# Substitutions in a minibinder against a Nudix hydrolase domain

The target was a Nudix hydrolase domain-containing protein, from a family known for cleaving nucleoside diphosphate derivatives.

Target sequence: MPPAVSAGLLVHRRGAAGLEVLIAHMGGPFWSRRDEGAWSLPKGEFDPDAETPADAAVREFREELGVDPPAGDRVLLGEFRYGSGKRVTVFAVAAGEWEASDLVFGEFEMEWPPRSGRVARFPEVDRIAWAAPADAERLLVAGQRPALAALRARLGGA

Starting binder, 73 residues: RLRELVEALLRVAKERGIVPENLSPRAQREVLRVLASFARFFPPEYSPEEAMRELWRYVKEEGLEELFEEAAR

Modelled complex:
Amino acid sequence: MPPAVSAGLLVHRRGAAGLEVLIAHMGGPFWSRRDEGAWSLPKGEFDPDAETPADAAVREFREELGVDPPAGDRVLLGEFRYGSGKRVTVFAVAAGEWEASDLVFGEFEMEWPPRSGRVARFPEVDRIAWAAPADAERLLVAGQRPALAALRARLGGA
Amino acid sequence: RLRELVEALLRVAKERGIVPENLSPRAQREVLRVLASFARFFPPEYSPEEAMRELWRYVKEEGLEELFEEAAR
């Protein structure tokens, strides 16, 4: 099987204390009491024969957060390879006037508790936040740090 | 893909002694079922080794070791 490919959006803005990025806390019972390393940029898998990475990034944002992402230019930050062999293409987009409001978190189903035969539903994302770079580095899944670094480099080290 | 992660987690679980190296077909199906319930929570940034480490920490914290023991029986 070829490695899975994913695409995502790194939404950014200038807050009172400088650069902030939009991060999303992963849902479900495993992550519910965790904070550091429990956040992600909105992203997901797609079929590269059926969608461009840019279109997939927008679709996944909409699926996970229930609203359209910011409408501005979506700038390619790069394609990042993880130890699992998976690749994630990340686009940056400035928030502009976009606000994190009226969200409807997408859900997934799975067997839970383990071996119970019961199907439970959980949100993909259960909350969002704007985070300064130092906080985002601490809170994001460690494998996403290169995407954050690429954003900072592109924006001039703010 | 989830299926790929679950299979890799089985290999890591055997390497770490969480389940026996040799499993009957039934026990393997049950162990994979338990692993699948945990694997869904891990994004692709996690290697199988990182995911197993974190899930085992959770299992110990929640007192769920018996799930693996019973599945492997």

The target's site comprised an aromatic patch at Phe30 and Trp31, a strand and loop from Phe108 to Gly117, and a more polar region around Lys43, Tyr82 and Lys86. All structures and effects on binding here were computed predictions, not measurements. Each step modified the best design so far, called the parent.

## Step 1: R33W

Binder Arg33, on helix 2, lay against target Glu111 and Arg115, forming a salt bridge with the glutamate. With R33W, predicted affinity was lower than the parent's. Tryptophan touched both residues but could not pair charges, which probably explained the drop.

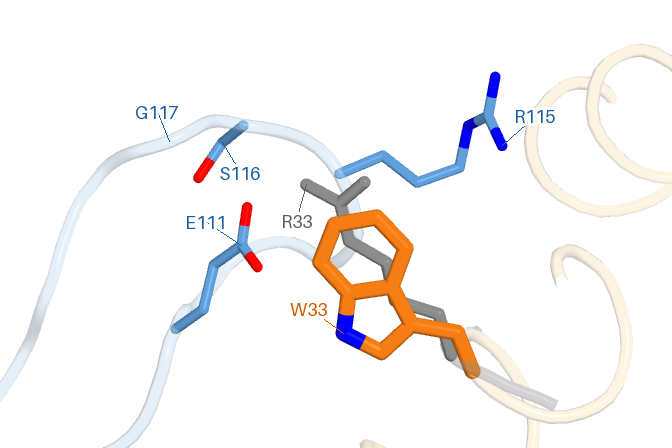
R33W near target Glu111 and Arg115, with the old side chain gray, the new one orange and target residues blue. Here and below, any dashes link polar atoms that lie close in one sampled model; the description keeps to bonds found in a majority of the models.

## Step 2: E45W+Y46T

In the binder's loop after helix 2, Glu45 paired with target Lys43 and hydrogen-bonded to Tyr82 and Gln144, while binder Tyr46 rested on target Trp31 and Val141. The E45W+Y46T variant seemed, as modelled, to bind less strongly. Tryptophan kept some packing but none of those polar bonds, and threonine only grazed target Ser84. Either loss could have been responsible.

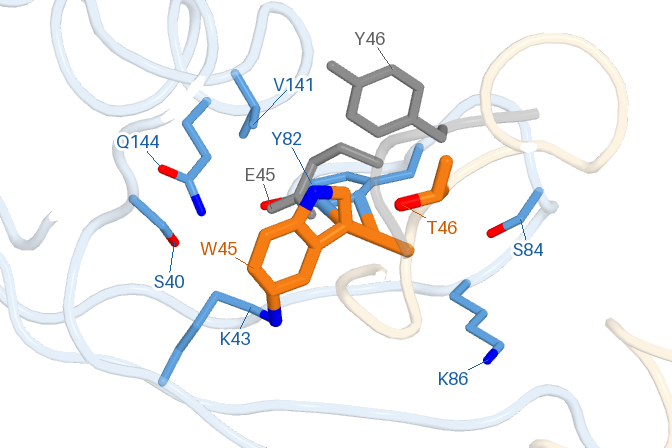
E45W+Y46T near target Lys43, Tyr82, Val141 and Gln144.

## Step 3: Y46A

Y46A alone removed the binder ring that touched target Trp31 and Val141. The variant was predicted to be a worse binder. Alanine made no lasting contact, and binder Glu45 lost its hydrogen bond to target Tyr82, suggesting that the ring also steadied its neighbor in this parent.

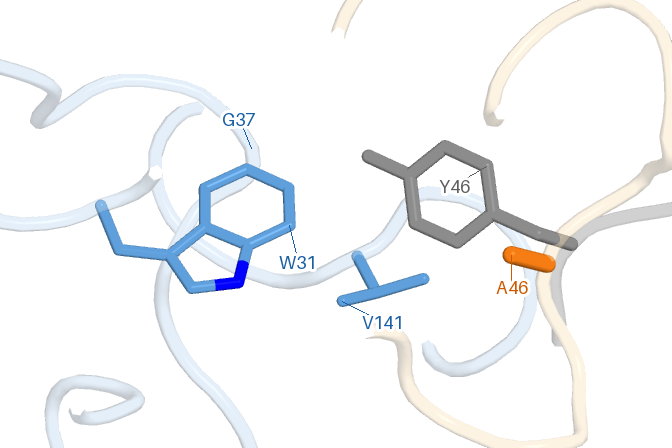
Y46A near target Trp31, Gly37 and Val141.

## Step 4: R33P

R33P replaced the binder arginine paired with target Glu111. The complex was expected to form less readily. Proline only brushed target Arg115 and, besides giving up the salt bridge, may have strained helix 2.

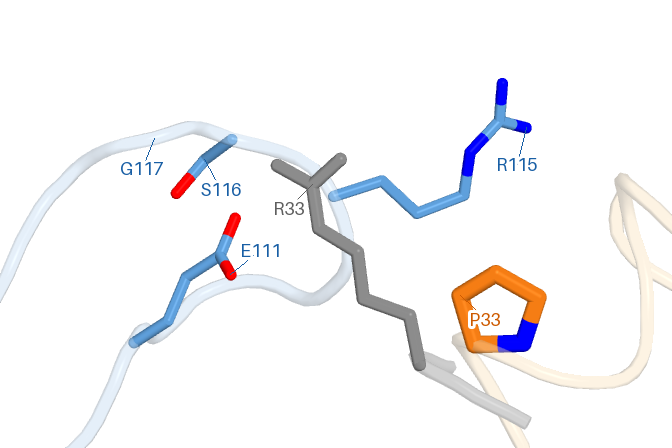
R33P near target Glu111 and Arg115.

## Step 5: R40E

Binder Arg40, on helix 2, lay across target Phe108 and Met110 and paired with Glu124. R40E was a weaker binder in the prediction. Glutamate scarcely reached target Met110, and probably suffered both from lost packing and from sharing the charge of target Glu124.

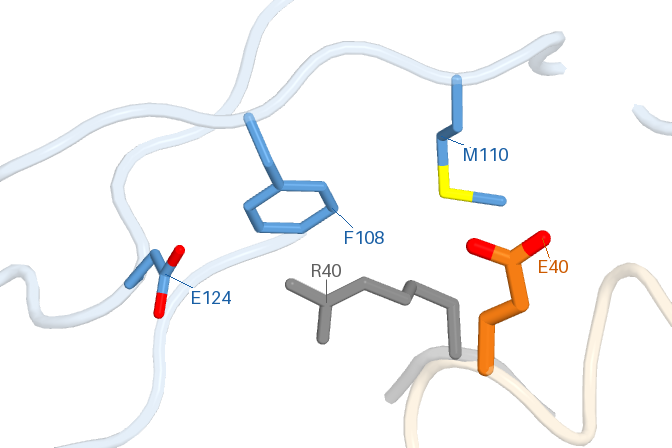
R40E near target Phe108, Met110 and Glu124.

## Step 6: F41Q

Binder Phe41, ending helix 2, sat among target Pro29, Phe30, Phe108, Met110, Trp112 and Phe122. For F41Q, computed binding was higher, and this became the parent. Glutamine packed less widely but kept the backbone hydrogen bond to target Trp31 and added a bond to the backbone of target Phe30. That polar contact apparently outweighed the lost hydrophobic surface.

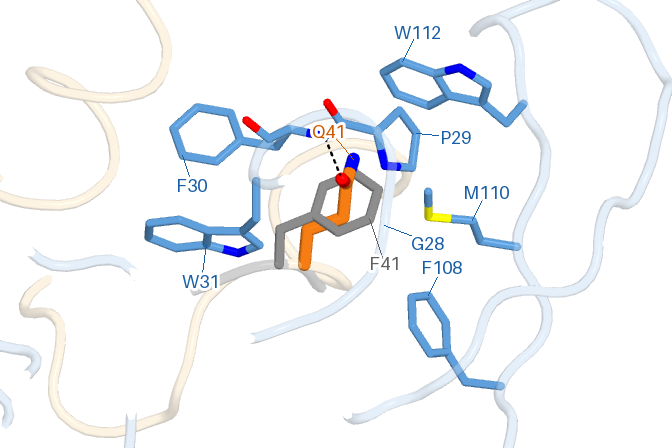
F41Q near target Pro29, Phe30, Trp31 and Met110.

## Step 7: Q41M+E45Y

Binder Gln41 bonded to target Phe30 and Trp31, and binder Glu45 to target Lys43 and Gln144. Predicted affinity for Q41M+E45Y was far lower. Methionine packed without either hydrogen bond, and tyrosine replaced the salt bridge to target Lys43 with a hydrogen bond. Binder Arg33 also lost target Glu111, so several polar losses may have added up.

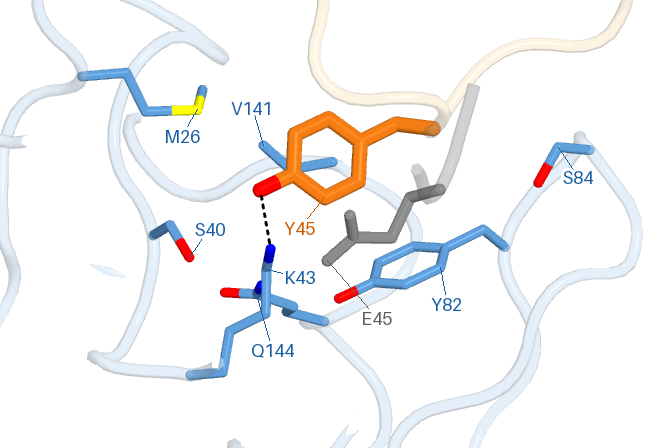
E45Y near target Met26, Lys43, Tyr82 and Val141.

## Step 8: S37L+Q41D

Binder Ser37, on helix 2, bonded to the backbone of target Glu111 beside Trp112 and Pro114, while binder Gln41 held the backbone of target Phe30. In the model, S37L+Q41D appeared to bind far less strongly. No reliable placement emerged, leaving no contacts to interpret. Leucine may have been too bulky, and aspartate would have brought charge into hydrophobic surroundings.

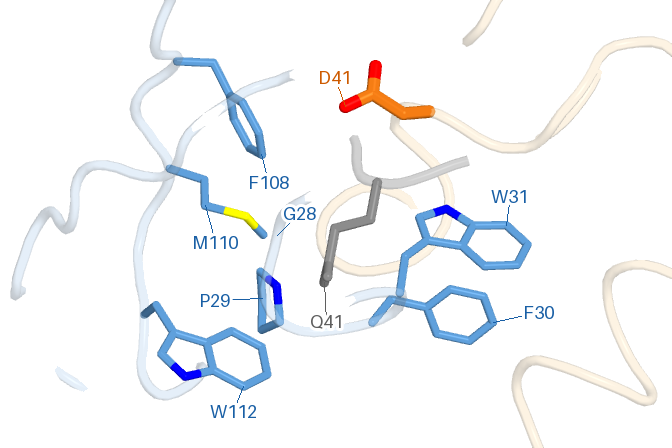
Q41D near target Pro29, Phe30 and Met110.

## Step 9: Y46N+Y58L

Binder Tyr46 touched target Trp31 and Val141, and binder Tyr58, on helix 3, touched target Phe30. Y46N+Y58L was predicted to be a far worse binder. Its position on the target was uncertain, so lost aromatic packing was only a plausible explanation.

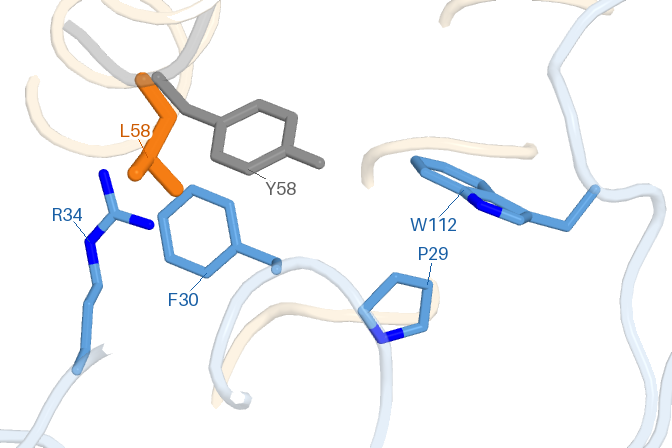
Y58L overlaid on the parent's pose, near target Pro29, Phe30 and Trp112.

## Step 10: Q41F+Y46L

Q41F+Y46L replaced the binder glutamine bonded to target Phe30 and the tyrosine lying on target Trp31 and Val141. The complex was expected to form far less readily. Phenylalanine regained its broad packing without the glutamine's side-chain bond, leucine reached only target Trp31, and binder Arg33 lost its salt bridge. Undoing step 6 probably explained part of the fall.

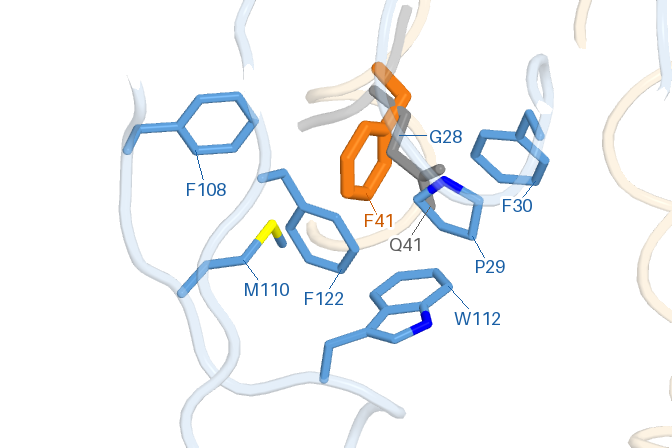
Q41F near target Phe30, Phe108, Trp112 and Phe122.

## Step 11: Q41F+F42I

Binder Gln41 bonded to target Phe30, and the adjacent loop residue, Phe42, touched target Phe30 and Trp31. Q41F+F42I was computed to be a weaker binder. Position 41 again traded a hydrogen bond for packing, while isoleucine kept only target Phe30. The reversion alone might have accounted for this.

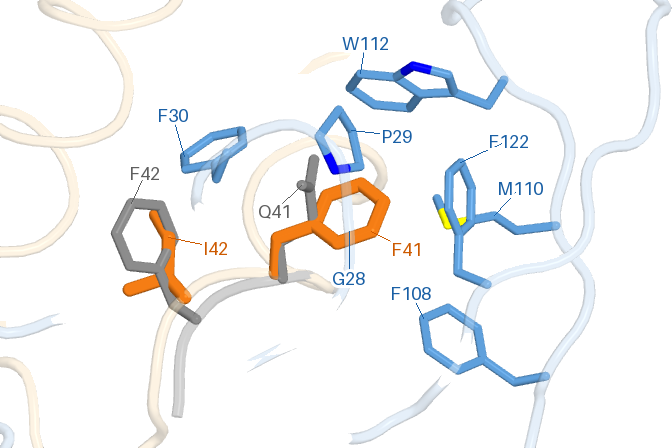
Q41F+F42I near target Pro29, Phe30 and Trp112.

## Step 12: E54M+L55I

On binder helix 3, Glu54 only skimmed target Phe30 and Arg34, and binder Leu55 hardly reached target Phe30. For E54M+L55I, predicted binding was higher, and both substitutions were carried forward. Methionine settled against target Phe30 and Trp31, while isoleucine stayed peripheral. A flexible nonpolar chain on the aromatic patch seemed the likelier cause, though neither change was tested alone.

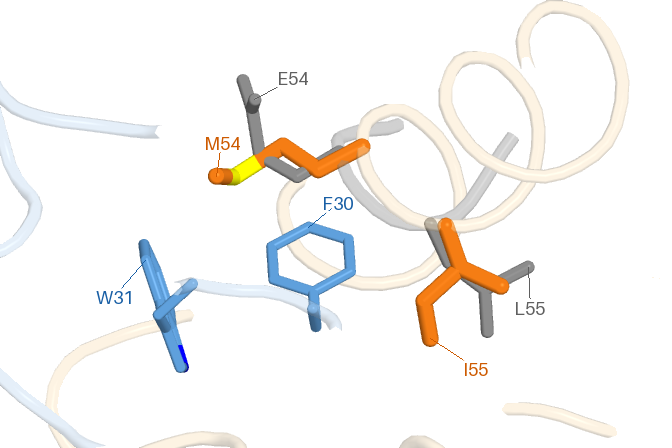
E54M+L55I near target Phe30 and Trp31.

## Step 13: F42M+P44E

Binder Phe42 touched target Phe30 and Trp31, while binder Pro44 lay against target Lys86 and bonded through its backbone to target Ser84. Modelled affinity for F42M+P44E was higher, making it the new parent.

Methionine kept the contact with target Phe30. Glutamate kept proline's contacts and added a salt bridge to target Lys43, a hydrogen bond to Ser6 and packing against Tyr82. These gains plausibly outweighed repulsion from the target's own Glu45, although the two substitutions were not separated.

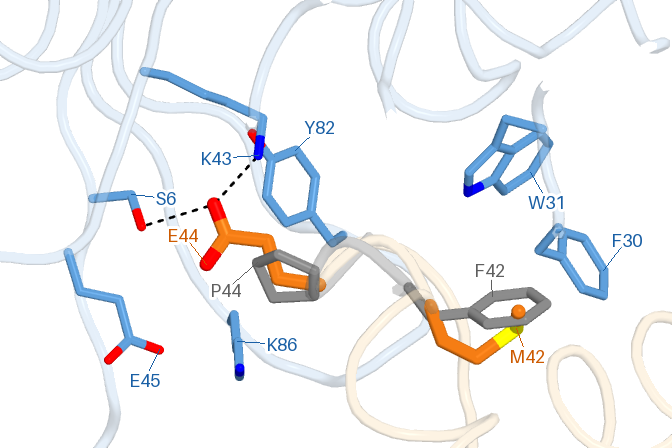
F42M+P44E near target Ser6, Phe30, Lys43 and Lys86.

## Step 14: S47Y+M54I

Binder loop residue Ser47 lightly touched target Gly83 and Ser84, and binder Met54 covered target Phe30 and Trp31. S47Y+M54I seemed, by prediction, to bind far less strongly. Tyrosine pressed against target Gly83 and Ser84, and binder Glu44 and Glu45 lost their backbone bonds to that serine. Isoleucine lost target Trp31. Loop crowding and reduced packing may both have contributed.

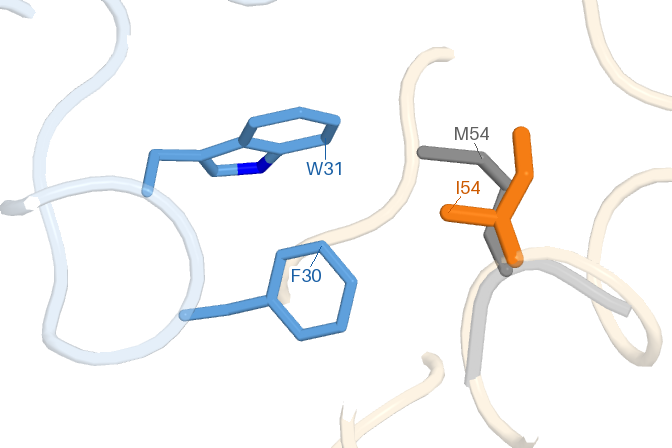
M54I near target Phe30 and Trp31.

## Step 15: S37R+M42Y

Binder Ser37 bonded to the backbone of target Glu111, and binder Met42 rested on target Phe30. S37R+M42Y was a far worse binder by computation and could not be placed with confidence. As in step 8, a large residue at 37 may not have fitted, but both variants carried a second change.

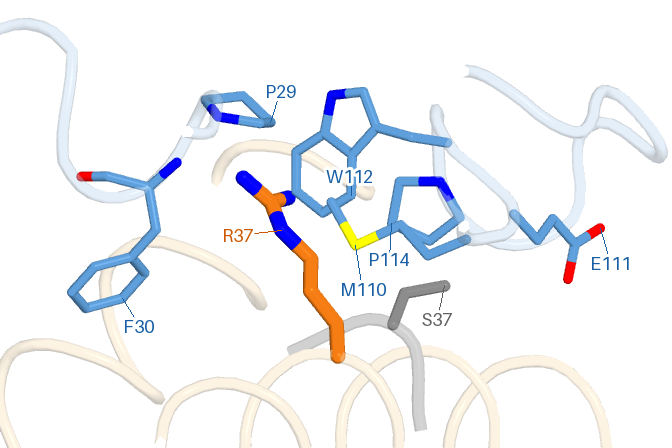
S37R overlaid on the parent's pose, near target Glu111, Trp112 and Pro114.

## Step 16: R33Y

Binder Arg33 now bonded to the backbone of target Arg115 as well as pairing with Glu111. With R33Y, the complex was expected to form less readily. Tyrosine touched both residues and hydrogen-bonded to target Glu111, but binder Ser37 lost its bond to that residue's backbone. All three neutral replacements had fallen short, suggesting that the positive charge mattered.

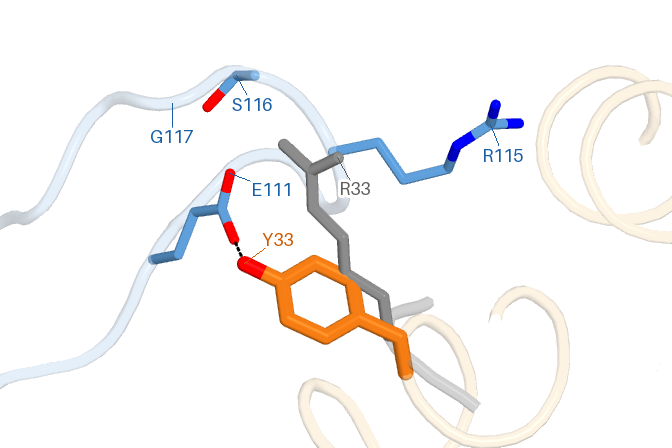
R33Y near target Glu111 and Arg115.

## Step 17: E44D+Y46G

Binder Glu44 reached target Ser6, Lys43, Tyr82 and Lys86, while binder Tyr46 touched target Val141. E44D+Y46G was predicted to be a far weaker binder. Aspartate paired with both target lysines but lost Ser6 and Tyr82, and glycine lost target Val141. Shorter reach, a floppier loop or both could have been the cause.

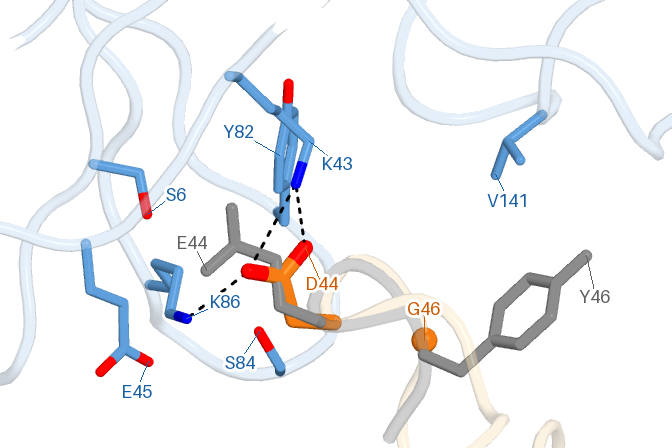
E44D+Y46G near target Ser6, Lys43, Tyr82, Lys86 and Val141.

## Step 18: Y46A

Y46A was repeated in a parent whose Tyr46 touched target Val141 but no longer Trp31. Computed binding held about steady, and the parent was retained. Alanine merely grazed target Ser84. Compared with step 3, the ring perhaps mattered less because binder Glu44 now anchored the loop, and binder Pro43 and Met54 covered target Trp31.

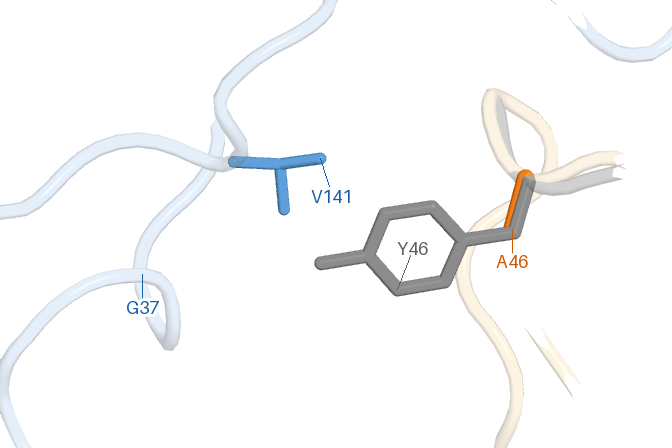
Y46A near target Gly37 and Val141.

## The final design and what the target wants

The best design came from step 13 and carried F41Q+F42M+P44E+E54M+L55I. It was predicted to bind far better than the start, with a confidently modelled interface.

Final sequence: RLRELVEALLRVAKERGIVPENLSPRAQREVLRVLASFARQMPEEYSPEEAMRMIWRYVKEEGLEELFEEAAR

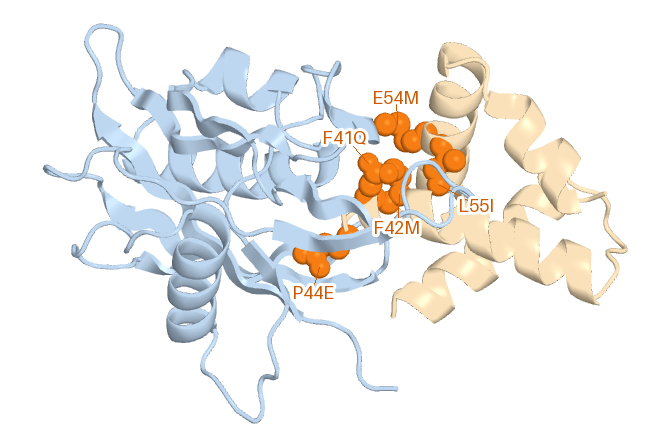
The final complex, with the target pale blue, the binder pale orange and side chains that differ from the start as orange spheres.

On binder helix 2, the predictions favored arginines at 33 and 40, facing target Glu111 and Glu124, and glutamine at 41, bonding to the backbone of target Phe30. Single substitutions supported each of these.

Evidence elsewhere came from paired changes. It favored a small hydrogen-bonding serine at binder position 37, glutamates at 44 and 45 reaching target Lys43, and methionines at 42 and 54 with tyrosine at 58 against the target's aromatic patch. The ring at binder position 46 appeared dispensable only in the final background.

The predictions argued against removing the charge at 33 or reversing it at 40 and, less certainly, against bulk at 37 or 47, aromatics at 45 and glycine at 46. Even amid the target's aromatic residues, they could favor a well-placed hydrogen bond over broader packing.